The target was a YDG domain-containing protein from Selaginella moellendorffii.

Target sequence: MWLNRVKYFGHVPGVEVGDVFHFRVELCIVGLHGHIQGGISWIGGDDNKWGEPVANSIVLSGGYEDDDSGERFVYHGAGGNHQNTARPGCYAQDQSLDRGNLALANAFLFQVPIRVIRGIESGFKKKSYRYDGLFRVTRYWDEVDGDGWTVYKFLVERKGMSFDKNEVAKNLRKYRTS
Starting binder sequence: DEENFEDLLDADEEDFPLTIEELEENLAVLEAFIRKLIAQMAQVPRGSPIYKMMSRNLRMWNFIKGILQRKLRAAQ

In silico complex, binder last:
Amino acid sequence: MWLNRVKYFGHVPGVEVGDVFHFRVELCIVGLHGHIQGGISWIGGDDNKWGEPVANSIVLSGGYEDDDSGERFVYHGAGGNHQNTARPGCYAQDQSLDRGNLALANAFLFQVPIRVIRGIESGFKKKSYRYDGLFRVTRYWDEVDGDGWTVYKFLVERKGMSFDKNEVAKNLRKYRTS
Amino acid sequence: DEENFEDLLDADEEDFPLTIEELEENLAVLEAFIRKLIAQMAQVPRGSPIYKMMSRNLRMWNFIKGILQRKLRAAQ
């Protein structure tokens, strides 16, 4: 029996950390991520208590993120005519603080956990996706890249995250009922 | 009442663009899932709250399938 599981913050019932999927659409079907080609998924302002878009999951390109230790990494913002989020410096215009980038910034501002799904490359053209659990955006900023374009970056860290969905639900209820 | 699926759409931005082969594979997986959902709905009373929820989900998945089909046509 399905509910609209992509509308959840935190873990998705029935999906365990470490679970592996072979297709982006499977992430959508199980409710881990709401976009087939977009790296950032979010809950729109009409559907949450903050009235602003708030990110609840991201997909990583499989090892191109800066400073990726597995427990923290720098995630590159969306947009700027970038055809592959794993190749900084391929931008052809400024990124904007809207849609997914705004949603990630709001996930930082409101201290909301985000699901991280890692792309895993194995062999020619083979890609899998592993659910890596809950992280938090702990800082974001903008930079000017080597070609002069504005790009957004988000520091994402597992440290200090609770995997207890009751704790996440309690925090959300607090904001909804206040 | 019309559902708003905008927050479940692929954005115009394509962070991980799919190849033609990948689009075909993802579409096939989604179509198989839709068939399973339809079969499950046939076992649920049509007027029930659960059937209503499954029907909304089916409309959402058909909308997403349309997006994949459009992307596949555009790539060919």

Every structure and every effect described here came from computation, scored on modelled interfaces, and none was tested by experiment.

In the first step the parent sequence was the starting binder itself. Judged against it, the variant with lysine in place of Ala11 and histidine in place of Phe16 had a firmer predicted hold on the target. Both mutations lay in the binder's long N-terminal loop. Ala11 had no steady contact with the target, and neither did Lys11. Phe16 had shared a backbone-to-backbone hydrogen bond with the target's Gln37 and rested against Gly39 and Ser61; His16 kept only the contact with Ser61. The side chain of the binder's Asp15 also lost its hydrogen bond to the backbone of Gly39. The contacts therefore do not explain the gain, and the pair cannot be separated. Both mutations were carried forward into a new parent sequence.

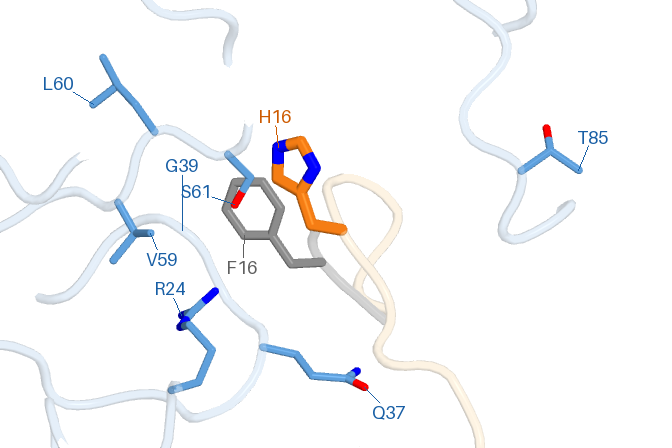
Histidine in place of Phe16, with the old side chain in gray, the new one in orange and the target's residues, including Gln37, Gly39 and Ser61, in blue. Only one of the repeated predictions is pictured each time, with dashes for its possible hydrogen bonds; the description keeps to bonds found in a majority of the models.

In the second step, bearing proline in place of Phe5 and methionine in place of Glu14, the binder was predicted to bind the target far less strongly. Phe5, in the loop, made no steady contact before or after. Glu14, also in the loop, had touched the target's His82 only lightly, and Met14 lost even that. The binder moved in the model, and new contacts formed from Leu8 to Gly34 and from Asp15 to Ala78 and Gly79, yet these did not compensate. Proline restricts the backbone, which may have contributed, but the two mutations were not tested apart. The parent sequence stayed as it was.

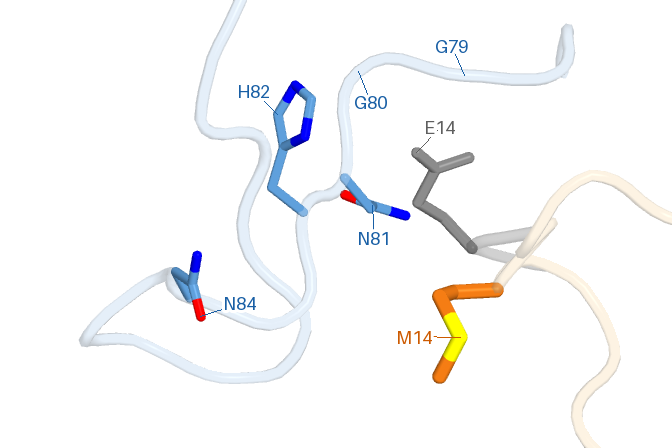
Methionine in place of Glu14, shown near the target's Gly79, Asn81 and His82.

The third step concerned the second helix. On the matter of phenylalanine in place of Leu68, predicted binding suffered. Leu68 had rested against the target's Ile36; Phe68 reached both Ile36 and Val25, and neighboring binder residues Asn26, Ile67 and Lys71 gained contacts too. More contact did not mean a better score here. One possible reading is that the larger aromatic ring fitted less well than leucine. The mutation was not kept.

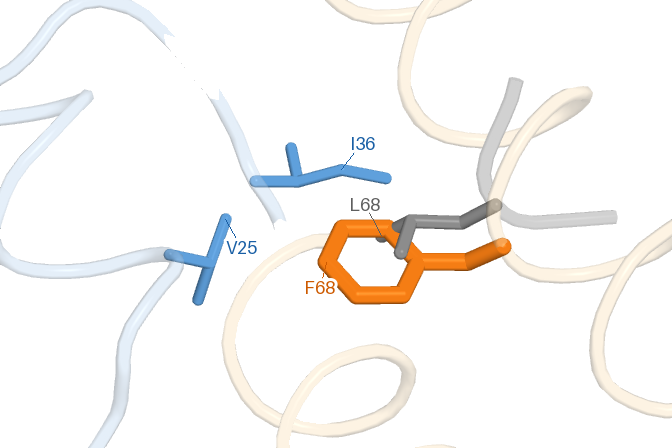
Phenylalanine in place of Leu68, beside the target's Val25 and Ile36.

Judged against the parent sequence, the variant in the fourth step, with alanine in place of Met53, had a predicted hold on the target that was neither firmer nor looser. Met53, in the second helix, had lain against the target's Met1, and Ala53 made no steady contact. That contact apparently contributed little. The parent sequence was unchanged.

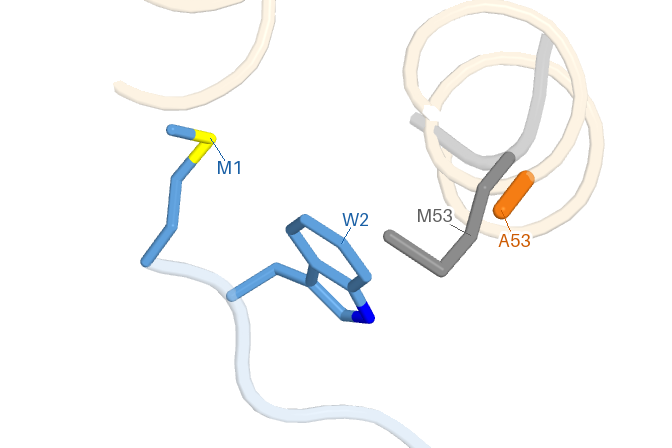
Alanine in place of Met53, with the target's Met1 and Trp2.

In the fifth step, bearing leucine in place of Asn26, the binder was predicted to bind the target far less strongly. Asn26 sat in the first helix, where its side chain formed hydrogen bonds to the backbone of the target's Arg24 and Val25 and also touched Val25. With Leu26, the model no longer settled on a reliable placement of the binder. Leucine's side chain cannot form hydrogen bonds, which probably accounts for much of the loss. Asn26 was retained.

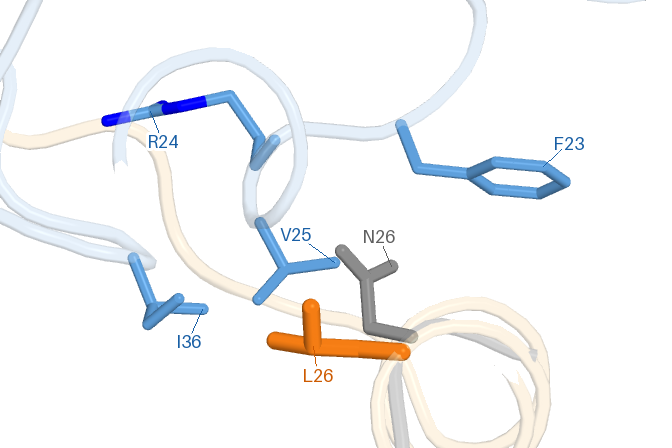
Leucine in place of Asn26, laid onto the earlier design's pose beside the target's Phe23, Arg24 and Val25.

The sixth step paired a loop mutation with one in the second helix. On the matter of arginine in place of Pro17 and glutamate in place of Met60, predicted binding was unaffected. Pro17 had brushed the target's Gln37, and Arg17 brushed Gln37 and Gln83. Met60 had no steady contact, while Glu60 came lightly against Arg5, a residue of opposite charge. The binder shifted: Asp15, His16 and Asn26 gained contacts with Gly62, Gly39 and Phe23, while Trp61 lost its contact with Cys28. These changes may simply have balanced out. Neither mutation was carried forward.

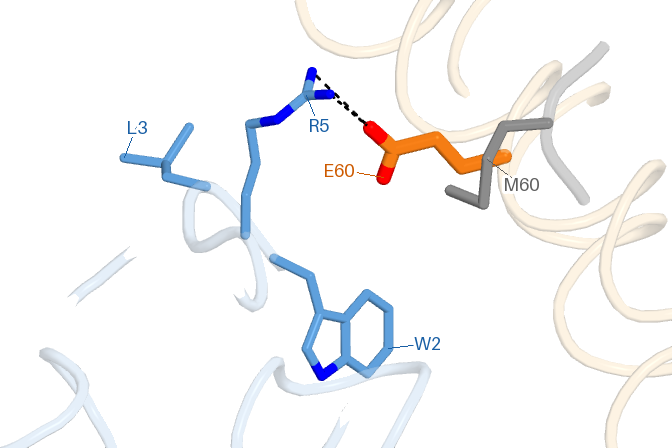
Glutamate in place of Met60, near the target's Trp2, Leu3 and Arg5.

Judged against the parent sequence, the variant in the seventh step, with phenylalanine in place of Leu8 and glutamate in place of Leu68, had a looser predicted hold on the target. Leu8, in the loop, had lightly touched Gly34 and His35; Phe8 kept those faint contacts and added one with Asn4. Glu68 still lay against Ile36, but a charged side chain is a poor partner for a nonpolar one, a likely part of the loss. The backbone hydrogen bond from the binder's Leu18 to Gln37 also disappeared. The shares of the two mutations remain unknown, and both were dropped.

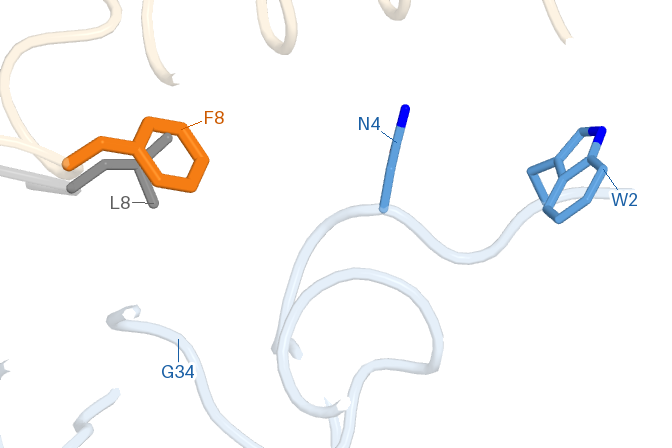
Phenylalanine in place of Leu8, beside the target's Trp2, Asn4 and Gly34.

In the eighth step, bearing tyrosine in place of Leu9 and alanine in place of Asp10, the binder was predicted to bind the target less strongly. Both residues were in the loop. Leu9 had touched His35 lightly, and Asp10 had made light contacts with His35, Gly38 and Arg99. Neither replacement held a steady contact, and the binder shifted. Alanine removed a negative charge close to the positively charged Arg99, which may have mattered, though Tyr9 could share the blame. The parent sequence stood.

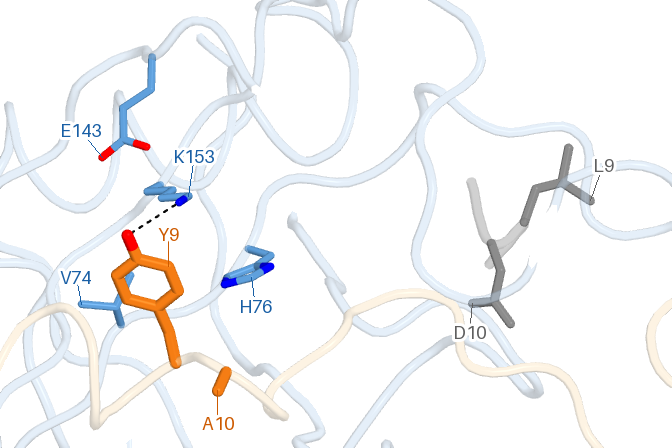
Tyrosine in place of Leu9 and alanine in place of Asp10, with the old binder laid onto the new pose and the target's Val74, His76, Glu143 and Lys153 drawn.

The ninth step changed one residue of the first helix. On the matter of alanine in place of Phe33, predicted binding improved. Phe33 had rested against the target's Ile29, and the much smaller Ala33 still did. The binder shifted, and its loop gained contacts: a backbone hydrogen bond from Asp7 to His35, a contact between Leu8 and Gly34, and a hydrogen bond from the side chain of Asp10 to the backbone of Gly38. Trp61 lost its contact with Cys28. Less bulk at position 33 may have let the loop settle more favorably. Ala33 was carried forward into a new parent sequence.

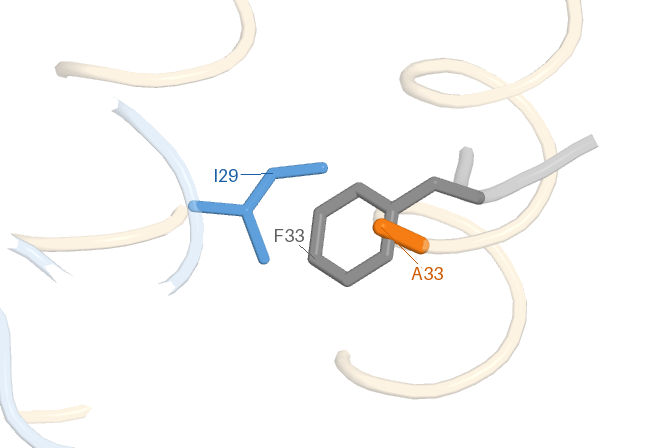
Alanine in place of Phe33, facing the target's Ile29.

Judged against this parent sequence, the variant in the tenth step, with proline in place of Glu13 and arginine in place of Asn26, had a far looser predicted hold on the target. Glu13, in the loop, had only brushed Asn81 and His82. Asn26 again had side-chain hydrogen bonds to the backbone of Arg24 and Val25, as well as contacts with Phe23 and Val25. The model gave no dependable placement for the variant. Arginine is polar but much larger than asparagine, so it may not have fitted the same place; Pro13 could also have contributed. Neither mutation was kept.

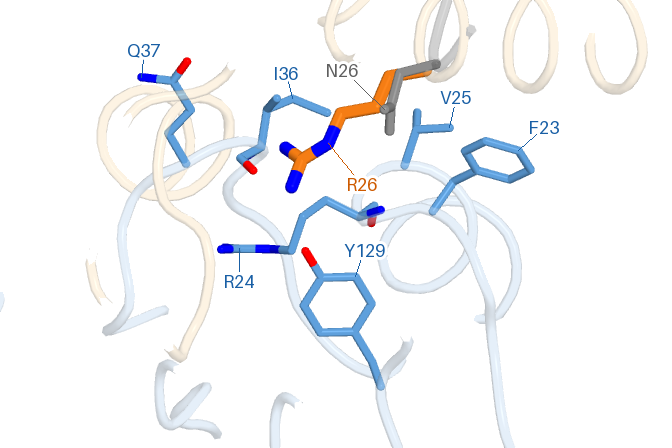
Arginine in place of Asn26, laid onto the earlier design's pose near the target's Phe23, Arg24 and Val25.

In the eleventh step, bearing tyrosine in place of Glu25 and isoleucine in place of Gln40, the binder was predicted to bind the target far less strongly. Both positions were in the first helix. Glu25 had lain against the target's Phe23, and Gln40 had grazed Trp2. The variant's placement could not be modelled reliably. The earlier contacts do not explain so large a loss, nor do they show which mutation caused it. The parent sequence was retained.

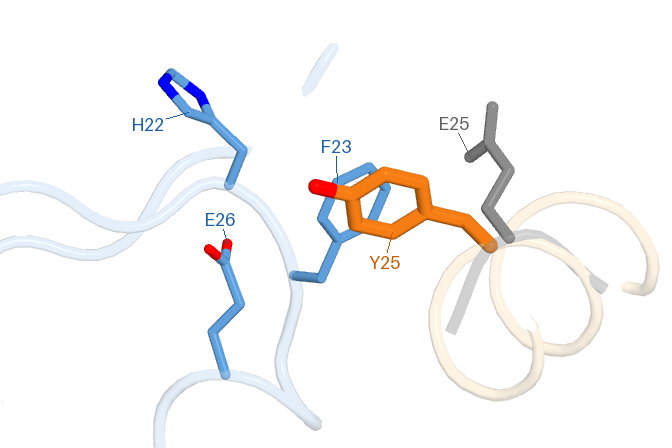
Tyrosine in place of Glu25, laid onto the earlier design's pose beside the target's His22, Phe23 and Glu26.

The twelfth step returned to positions 9 and 33. On the matter of phenylalanine in place of Leu9 and arginine in place of Ala33, predicted binding suffered badly. Leu9 had made a backbone hydrogen bond to Arg99; Phe9 lay against Gly34 instead. Arg33 still touched Ile29, but the binder shifted, and the loop lost both Asp7's backbone hydrogen bond to His35 and Leu8's contact with Gly34. A large, charged side chain against nonpolar Ile29 was probably unfavorable, although Phe9 may have added to the damage. Both mutations were discarded.

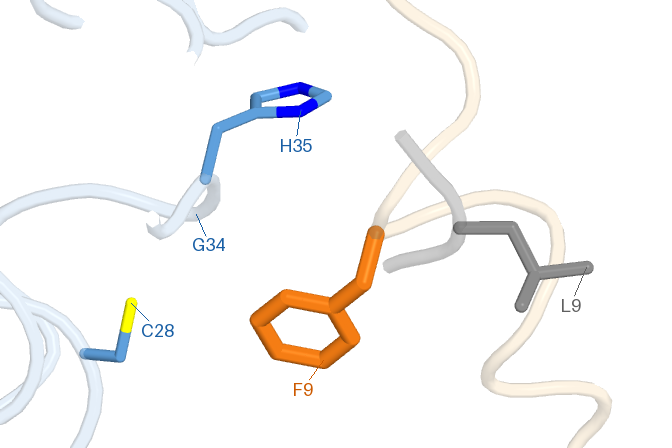
Phenylalanine in place of Leu9, with the old binder laid onto the new pose near the target's Cys28, Gly34 and His35.

Judged against the parent sequence, the variant in the thirteenth step, with leucine in place of Glu22, had a predicted hold on the target that was neither firmer nor looser. Glu22, in the first helix, had only a faint contact with the oppositely charged Lys127, and Leu22 had no steady contact. So slight an interaction was probably worth little. Glu22 remained.

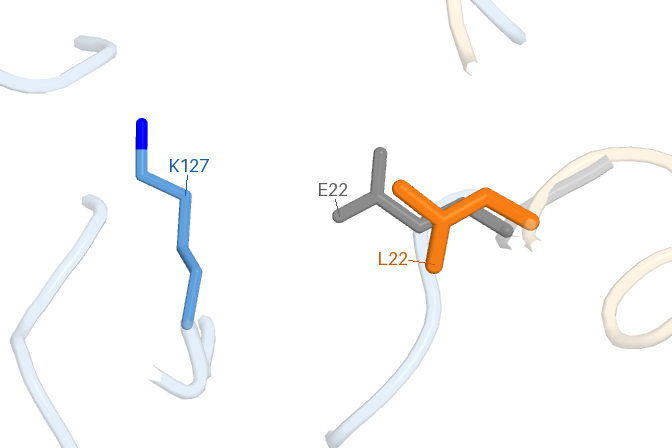
Leucine in place of Glu22, near the target's Lys127.

In the fourteenth step, bearing glutamate in place of Asp10 and proline in place of Lys11, the binder was predicted to bind the target more strongly. Asp10 had formed hydrogen bonds to His35 and to the backbone of Gln37 and Gly38. Glu10 bonded through its side chain to the backbone of Ile36, Gln37 and Gly38, and lay against His35, Ile36 and Gln37. Lys11 had rested against Arg99, which Pro11 scarcely met. Asp7 also gained a contact with Gly44. Glutamate keeps the negative charge on a longer side chain, which may have helped it engage this stretch, but Pro11's share is unknown. Both mutations were carried forward into a new parent sequence.

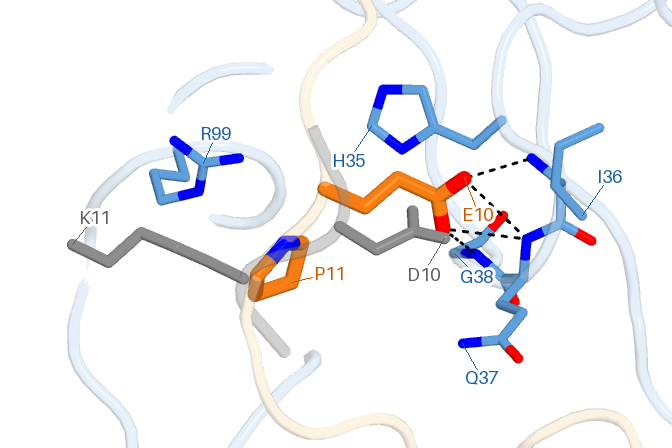
Glutamate in place of Asp10 and proline in place of Lys11, with the target's His35, Ile36, Gln37, Gly38 and Arg99.

The fifteenth step altered the same loop. On the matter of isoleucine in place of Leu8 and glutamine in place of Glu10, predicted binding suffered badly. Leu8's contact with Gly34 weakened in Ile8. Gln10 touched His35, Trp42 and Arg99 but lost all of Glu10's hydrogen bonds to the target's backbone. As the binder shifted, Asn4 lost a backbone hydrogen bond to the target's Lys7, and Asp7 lost its salt bridge with that same lysine. Glutamine is nearly the size of glutamate but uncharged, so the missing charge may be part of the reason. The parent sequence was unchanged.

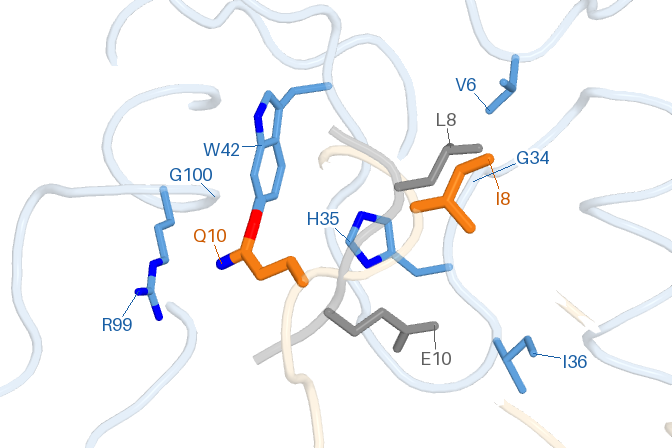
Isoleucine in place of Leu8 and glutamine in place of Glu10, near the target's Gly34, His35, Trp42 and Arg99.

Judged against the parent sequence, the variant in the sixteenth step, with threonine in place of Asp7 and glycine in place of Lys52, had a predicted hold on the target that was neither firmer nor looser. Asp7, in the loop, had a salt bridge with Lys7 and a side-chain hydrogen bond to the backbone of Gly44, but it also lay close to Asp47, which carries the same charge. Thr7 gave up these interactions, kept the backbone hydrogen bond to His35 and touched Trp42. Asp7's attraction to Lys7 and repulsion from Asp47 may have largely offset each other. Lys52, in the second helix, had no steady contact, and nor did Gly52. Neither mutation was adopted.

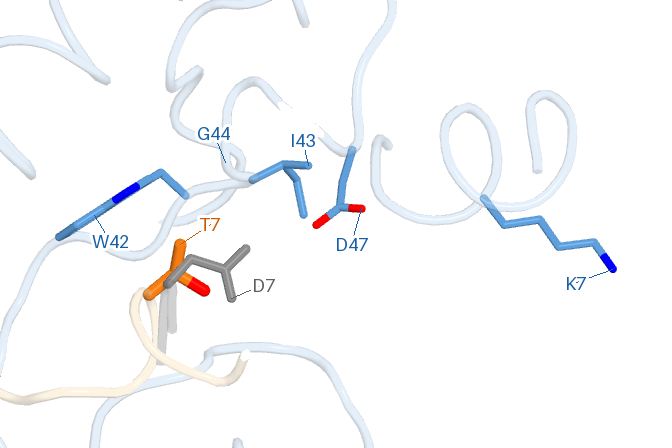
Threonine in place of Asp7, beside the target's Lys7, Trp42, Gly44 and Asp47.

The overall best was thus the parent sequence established in the fourteenth step. It differed from the starting binder by glutamate at position 10, proline at 11, histidine at 16 and alanine at 33, and its predicted binding was far stronger.

Final binder sequence: DEENFEDLLEPDEEDHPLTIEELEENLAVLEAAIRKLIAQMAQVPRGSPIYKMMSRNLRMWNFIKGILQRKLRAAQ

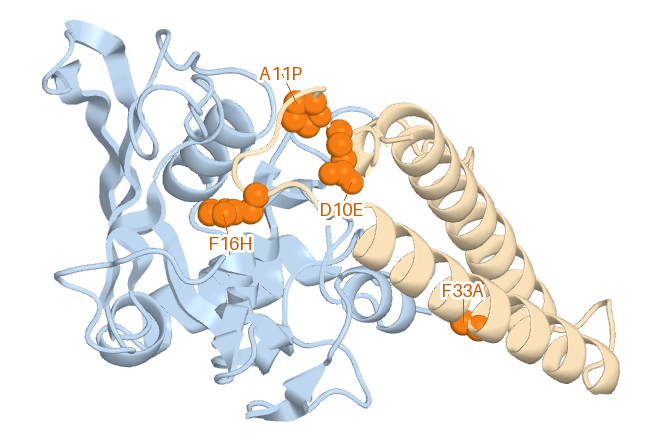
The whole final complex, with the target in pale blue, the binder in pale orange and the side chains that differ from the start as orange spheres.

For this target, the predictions favored a binder that joins a polar, acidic loop to a largely nonpolar helical face. In the loop, position 10 wanted a negatively charged side chain, preferably glutamate, to form hydrogen bonds to the backbone of the target's Ile36, Gln37 and Gly38. Alanine and glutamine there both accompanied losses, though always alongside a second mutation. Leucine was the safer choice at positions 8 and 9, with the same reservation.

In the first helix, position 26 called for asparagine, whose side chain bonded to the backbone of Arg24 and Val25. Leucine alone was strongly unfavorable, and arginine fared no better in company. Position 33, facing Ile29, favored small alanine over phenylalanine; arginine there came with a large loss. Position 68, against Ile36, favored leucine: phenylalanine alone was worse, and glutamate was worse in a pair. Val29, Leu30, Trp61 and Ile64 completed the nonpolar surface in the final model, but they were never varied, so their importance is only inferred.

The predictions also advised against the pairs that changed Phe5 with Glu14, or Glu25 with Gln40, without showing which member did the harm. Positions 22 and 53 tolerated the single changes tried, and the paired changes at 17 and 60, and at 7 and 52, were neutral overall. Above all, added contact was not a reliable guide: a larger side chain could touch more of the target and still score worse.